Substitutions in a nanobody against a Staphylococcus auricularis ribosomal L7Ae family protein

The target is a ribosomal L7Ae/L30e/S12e/Gadd45 family protein from Staphylococcus auricularis.

Target sequence: MMDTKIQNFLGLAMRARKVKSGESVILTDIKKQRIKLVIVAEDAAENTQKLMRNKCASYRIPIRIYGTRDALGQALGKAEAVNIGLTDQGFATKLMSMIDEYRKE

Starting nanobody, numbered sequentially: QVQLQESGGGLVQAGGSLRLSCAASGSIGSDYIWTWYRQAPGKQREWVATMASSGMKFYASSVEGRFTLSRDNAKNTVYLQMNSLKPEDTAVYYCNLGIGDAEYWGQGTQVTVSS

All structures and effects described here are computed predictions, and none has been verified by measurement.

In the first round, I33V in the nanobody's CDR1 is expected to strengthen the complex. Isoleucine lies against target R15 and A16, whereas valine, one carbon smaller, keeps only R15. The contacts do not explain the gain, though the smaller group may fit more easily. The variant becomes the parent, the design on which further substitutions are made.

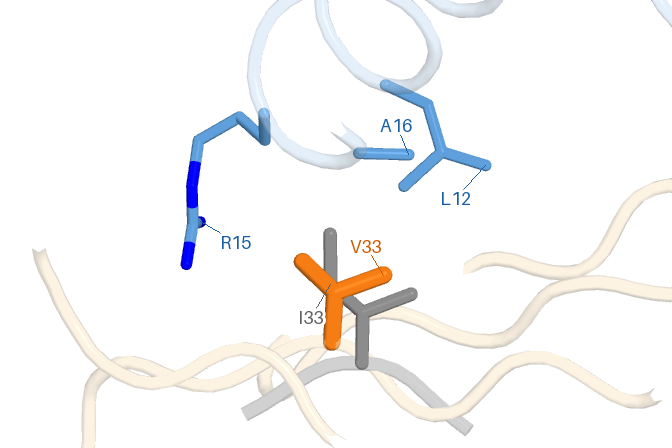
I33V beside target L12, R15 and A16, with the old side chain gray, the new one orange and target residues blue. Each close-up shows one of several predicted models, with close polar atoms joined by dashes; some don't hold up in repeat predictions, and the text doesn't count them.

Between the parent and the CDR2 variant T50S/F58L, the better predicted binder is the parent. T50 rests on target L12, which serine only grazes. F58 spans target K5, F9, L12 and M98, while leucine reaches just F9 and L12. Binder M56 gains L12, but framework W47 loses F9. Thinner hydrophobic packing probably accounts for the loss, which cannot be assigned to either substitution alone.

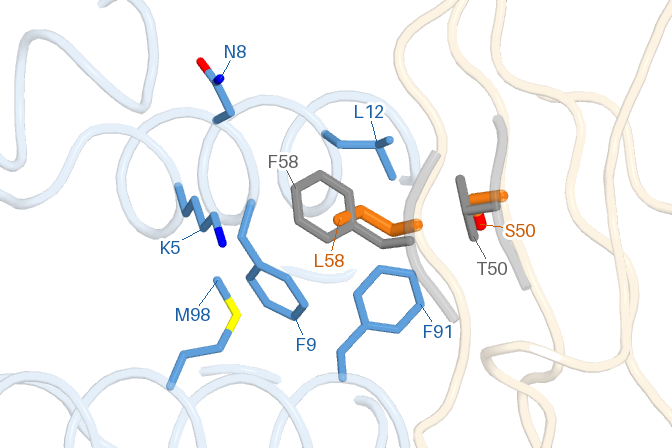
T50S/F58L with target K5, N8, F9, L12, F91 and M98.

With A52M/D101S introduced, predicted affinity falls sharply. In the parent, A52 of CDR2 lightly touches target L12, and D101 of CDR3 has a backbone hydrogen bond with target R17. The variant cannot be placed reliably on the target, so crowding by methionine and loss of the negative charge both remain possible causes.

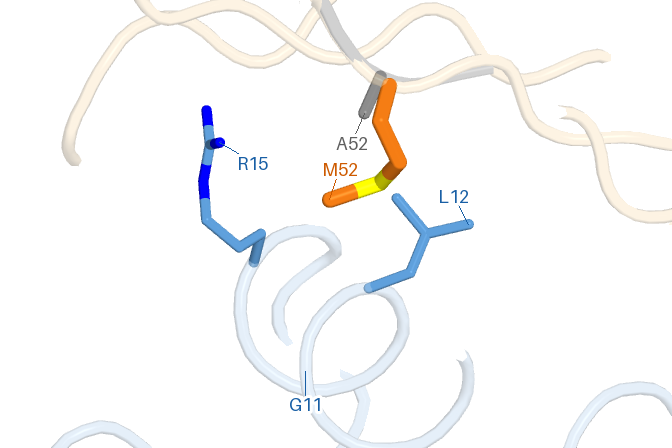
A52M, laid onto the parent's pose, with target G11, L12 and R15.

For Y59M/G100S, the computed change in binding is negligible. CDR2 position 59 keeps its backbone hydrogen bond to target K94. In CDR3, serine forms a backbone hydrogen bond with target R17 where glycine had no stable contact, and binder S53 gains a hydrogen bond to target R15. These additions bring no evident net benefit, and the parent stays.

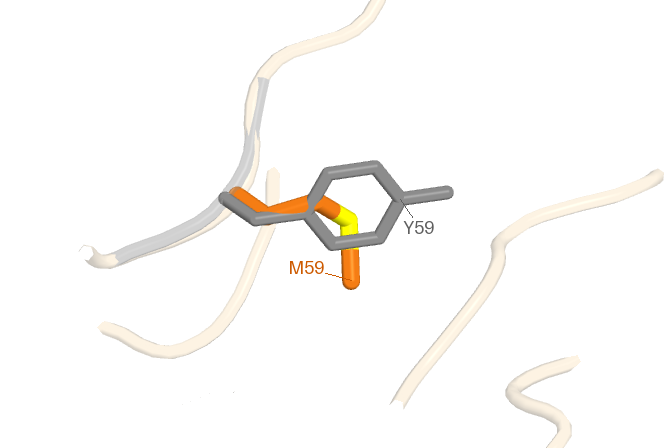
Close-up of Y59M.

M56L, in CDR2, is expected to make the complex stronger. Both side chains lie against target N8, so no new contact explains the improvement. Branched, less flexible leucine may fit this helix surface at a lower cost in mobility. It is carried forward alongside V33.

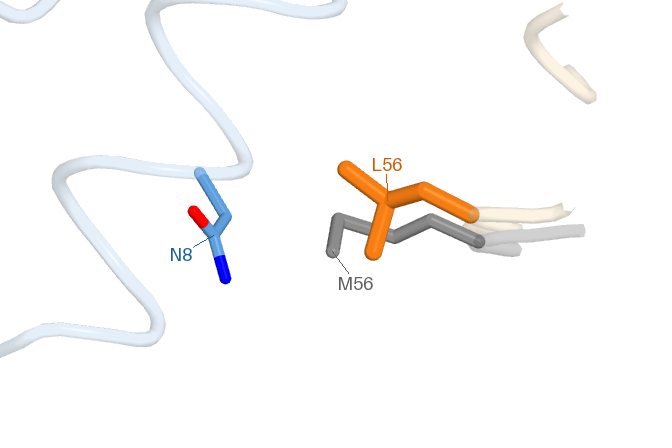
M56L beside target N8.

Of the parent and its A102V variant, neither is predicted to bind better. Alanine and valine alike only brush target R17 from CDR3, suggesting that the extra methyl groups find little to bury. The substitution is not retained.

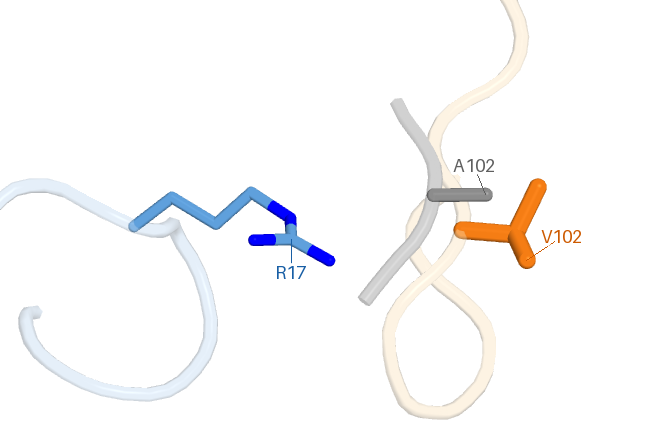
A102V beside target R17.

When V33T is introduced, modelled affinity falls. Threonine resembles valine in shape but replaces a methyl with a hydroxyl, and firm contact with target R15 gives way to glancing contact with L12 and R15. Binder Y32, Y37 and F58 lose interactions with target R15, K18 and N8, respectively, although A52 gains L12 and E103 forms a salt bridge with R17. Taken with I33V, this suggests that the site prefers a small nonpolar group.

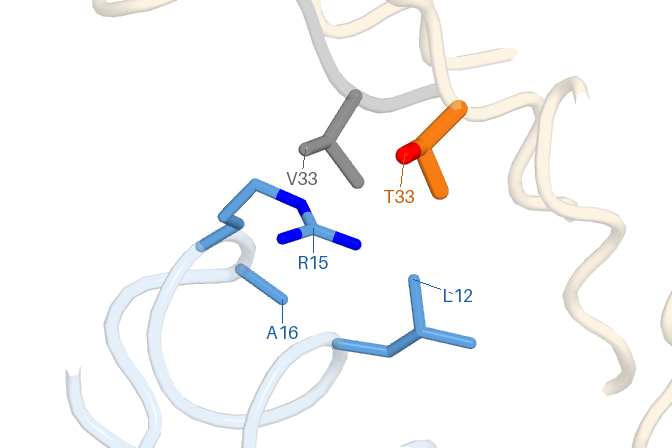
V33T with target L12, R15 and A16.

The predicted effect of Y59W on binding is essentially nil. Tryptophan preserves the hydrogen bond to target K94, as methionine did, presumably because that bond uses the binder's backbone. Tyrosine remains.

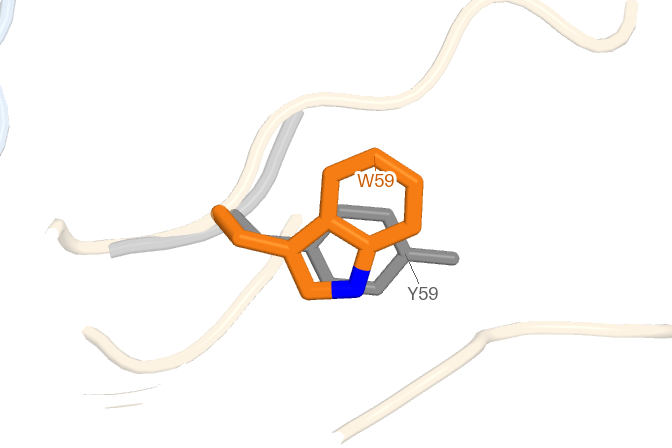
Close-up of Y59W.

L56D/D101S is expected to weaken the complex greatly. Aspartate exchanges leucine's packing against target N8 for marginal contact with N8 and L12, while binder A52 settles against L12. Position 101 only skims target R17 before and after. A charge beside a hydrophobic patch could be costly, but D101S appears in both heavily penalized pairs, and neither substitution is tested alone.

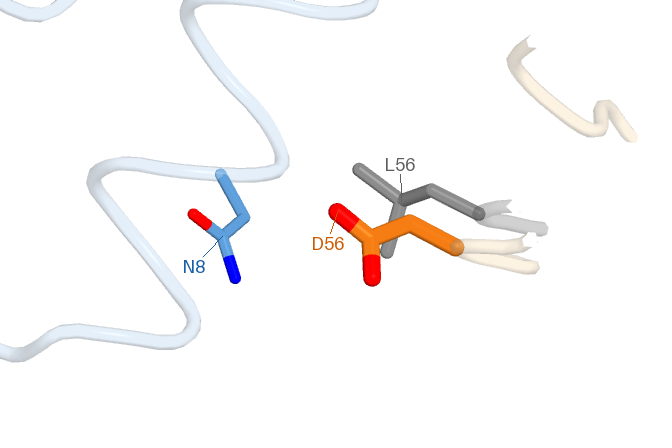
L56D beside target N8.

Comparing M51L with the parent, the prediction favors the parent. This CDR2 methionine makes only slight contact with target L12, and leucine makes no lasting contact at all. So small a difference hardly explains the loss, and M51 may instead support the shape of its loop.

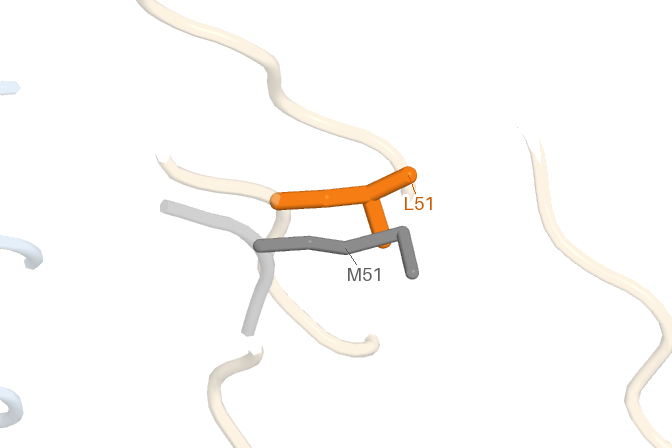
Close-up of M51L.

With T50Y in place, predicted affinity drops steeply. Threonine sits against target L12, whereas the tyrosine variant has no dependable binding pose. The likely reason is that an aromatic ring is too large for the space against this helix.

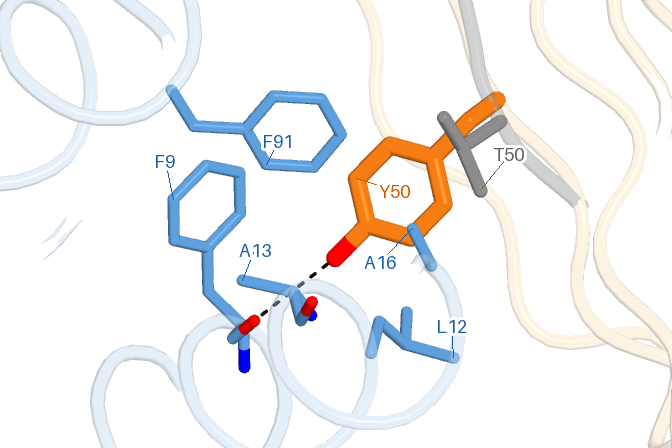
T50Y with target F9, L12, A13, A16 and F91.

For F58K, the computed change is a large decrease in binding. The parent's ring covers target K5, N8, F9, L12 and M98, and with lysine the model finds no convincing arrangement of the complex. Lysine lacks the broad nonpolar face and would bring positive charge near target K5 and K94. The earlier loss with T50S/F58L is also consistent with a need for the ring.

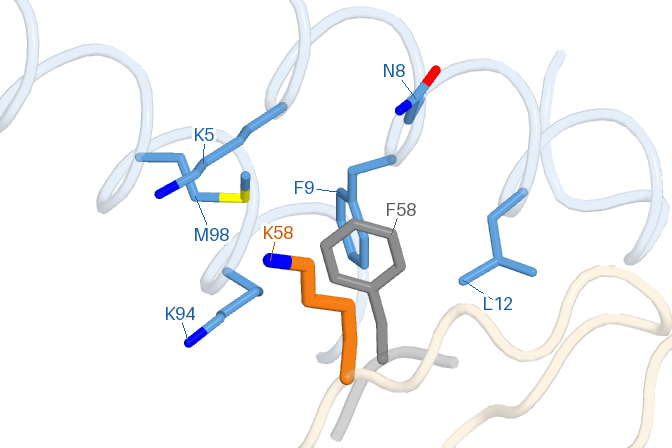
F58K with target K5, N8, F9, L12, K94 and M98.

T35I, in CDR1, is expected to leave the strength of the complex about unchanged. Isoleucine makes solid contact with target A16, which threonine scarcely reaches, but the added surface is apparently too small to matter. The parent is kept.

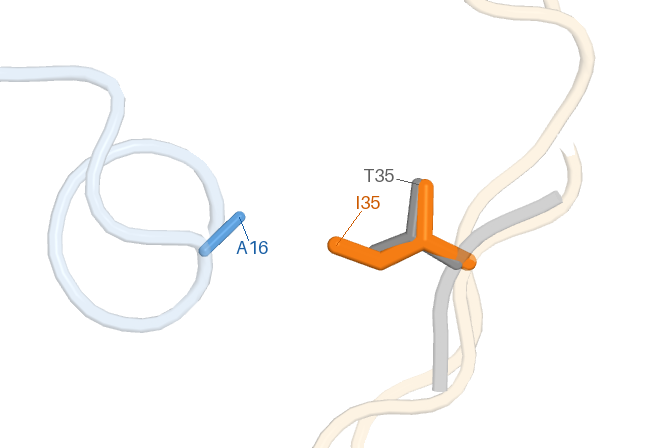
T35I beside target A16.

Between the parent and the CDR1 variant D31E, there is no clear difference in predicted binding. Aspartate forms a salt bridge with target R15, while the longer glutamate holds no steady contact. That particular bridge may therefore contribute little, although D31 stays.

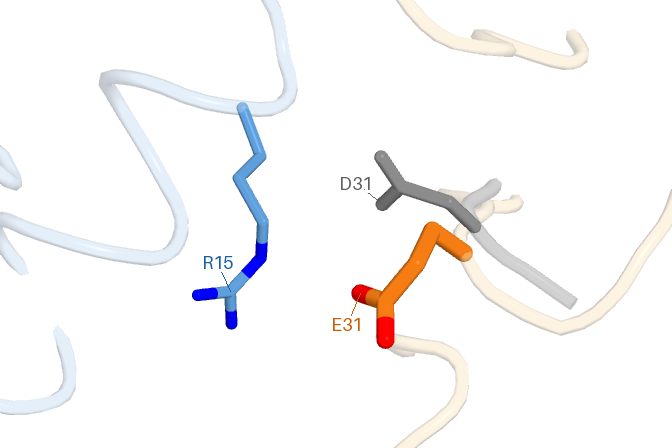
D31E beside target R15.

On introducing Y32F, modelled affinity holds steady. This CDR1 position trades a backbone hydrogen bond with target R15 for a faint contact. Neither that bond nor the tyrosine hydroxyl seems essential, and the variant is set aside.

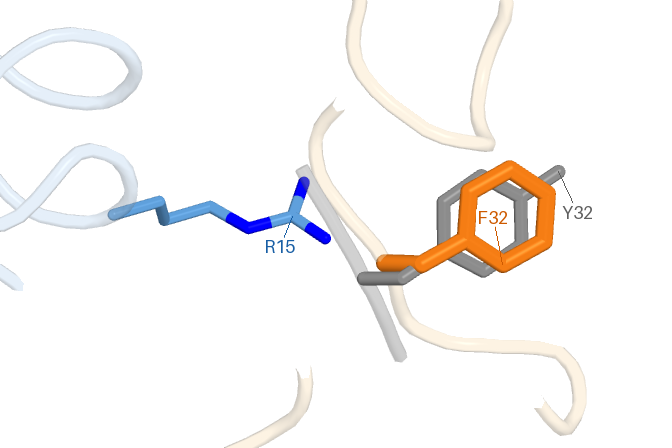
Y32F beside target R15.

The predicted change in binding for S54E/A102V is an increase. S54 in CDR2 has no persistent target contact, but glutamate reaches target R15 and forms a salt bridge. Position 102 still only brushes target R17, and binder Y32 loses its backbone hydrogen bond to R15. Because A102V alone was neutral in the same parent, the gain probably comes from E54 and its complementary charge. Both substitutions enter the new parent.

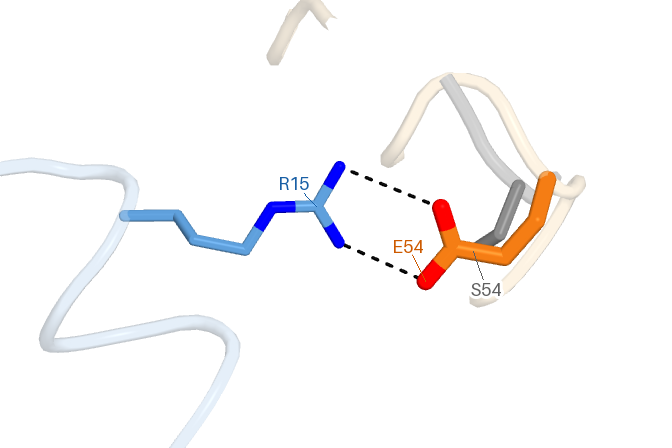
S54E beside target R15.

Y32N is expected to leave binding much as it is. Asparagine, like tyrosine in this parent, hardly contacts target R15, and binder S53 loses its hydrogen bond to that arginine without evident cost. As with Y32F, the side chain appears to matter little, and the parent is unchanged.

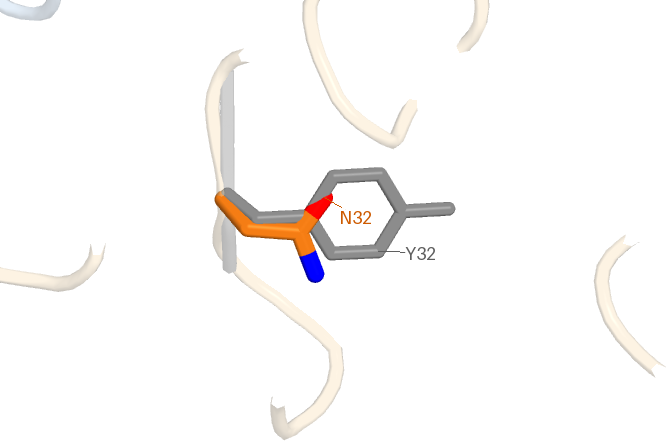
Close-up of Y32N.

The best design overall carries I33V/S54E/M56L/A102V. It is predicted to bind far better than the starting nanobody, with moderate confidence in the modelled interface.

Final sequence: QVQLQESGGGLVQAGGSLRLSCAASGSIGSDYVWTWYRQAPGKQREWVATMASEGLKFYASSVEGRFTLSRDNAKNTVYLQMNSLKPEDTAVYYCNLGIGDVEYWGQGTQVTVSS

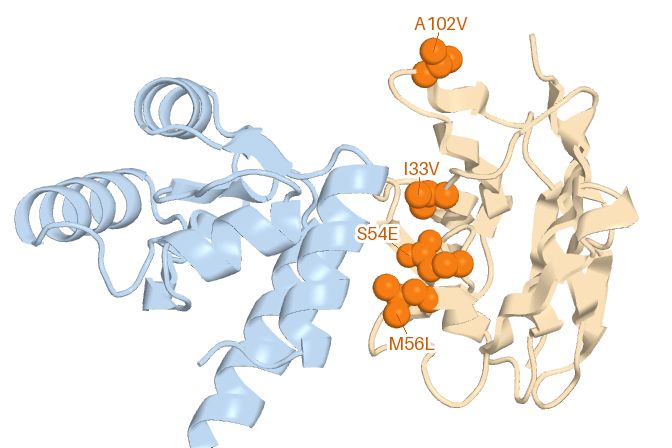
The final complex, with the target pale blue, the binder pale orange and the side chains that differ from the start as orange spheres.

The predictions favor a binder that covers the target's helical patch around F9 and L12 with closely fitted, largely nonpolar side chains. In the nanobody, this means an aromatic ring at 58, a compact threonine at 50 and leucine at 56 against target N8. Framework W47, never varied, extends the packing over target F9, G90, F91 and K94. Beside the patch, target R15 is best met by a small hydrophobic valine at 33 and an acidic side chain at 54. Further polar contacts, not tested by substitution, join binder Y37 to target K18 and binder E64 to target K94.

Binder positions 32, 35, 59 and 102 tolerate the replacements tried, as does 31, and an added contact does not by itself improve predicted binding. The predictions disfavor bulk at 50, lysine at 58, a hydroxyl at 33 and leucine at 51. On the weaker evidence of paired substitutions, they also argue against shrinking 50 and 58 together, enlarging 52, placing a negative charge at 56 or removing the one at 101.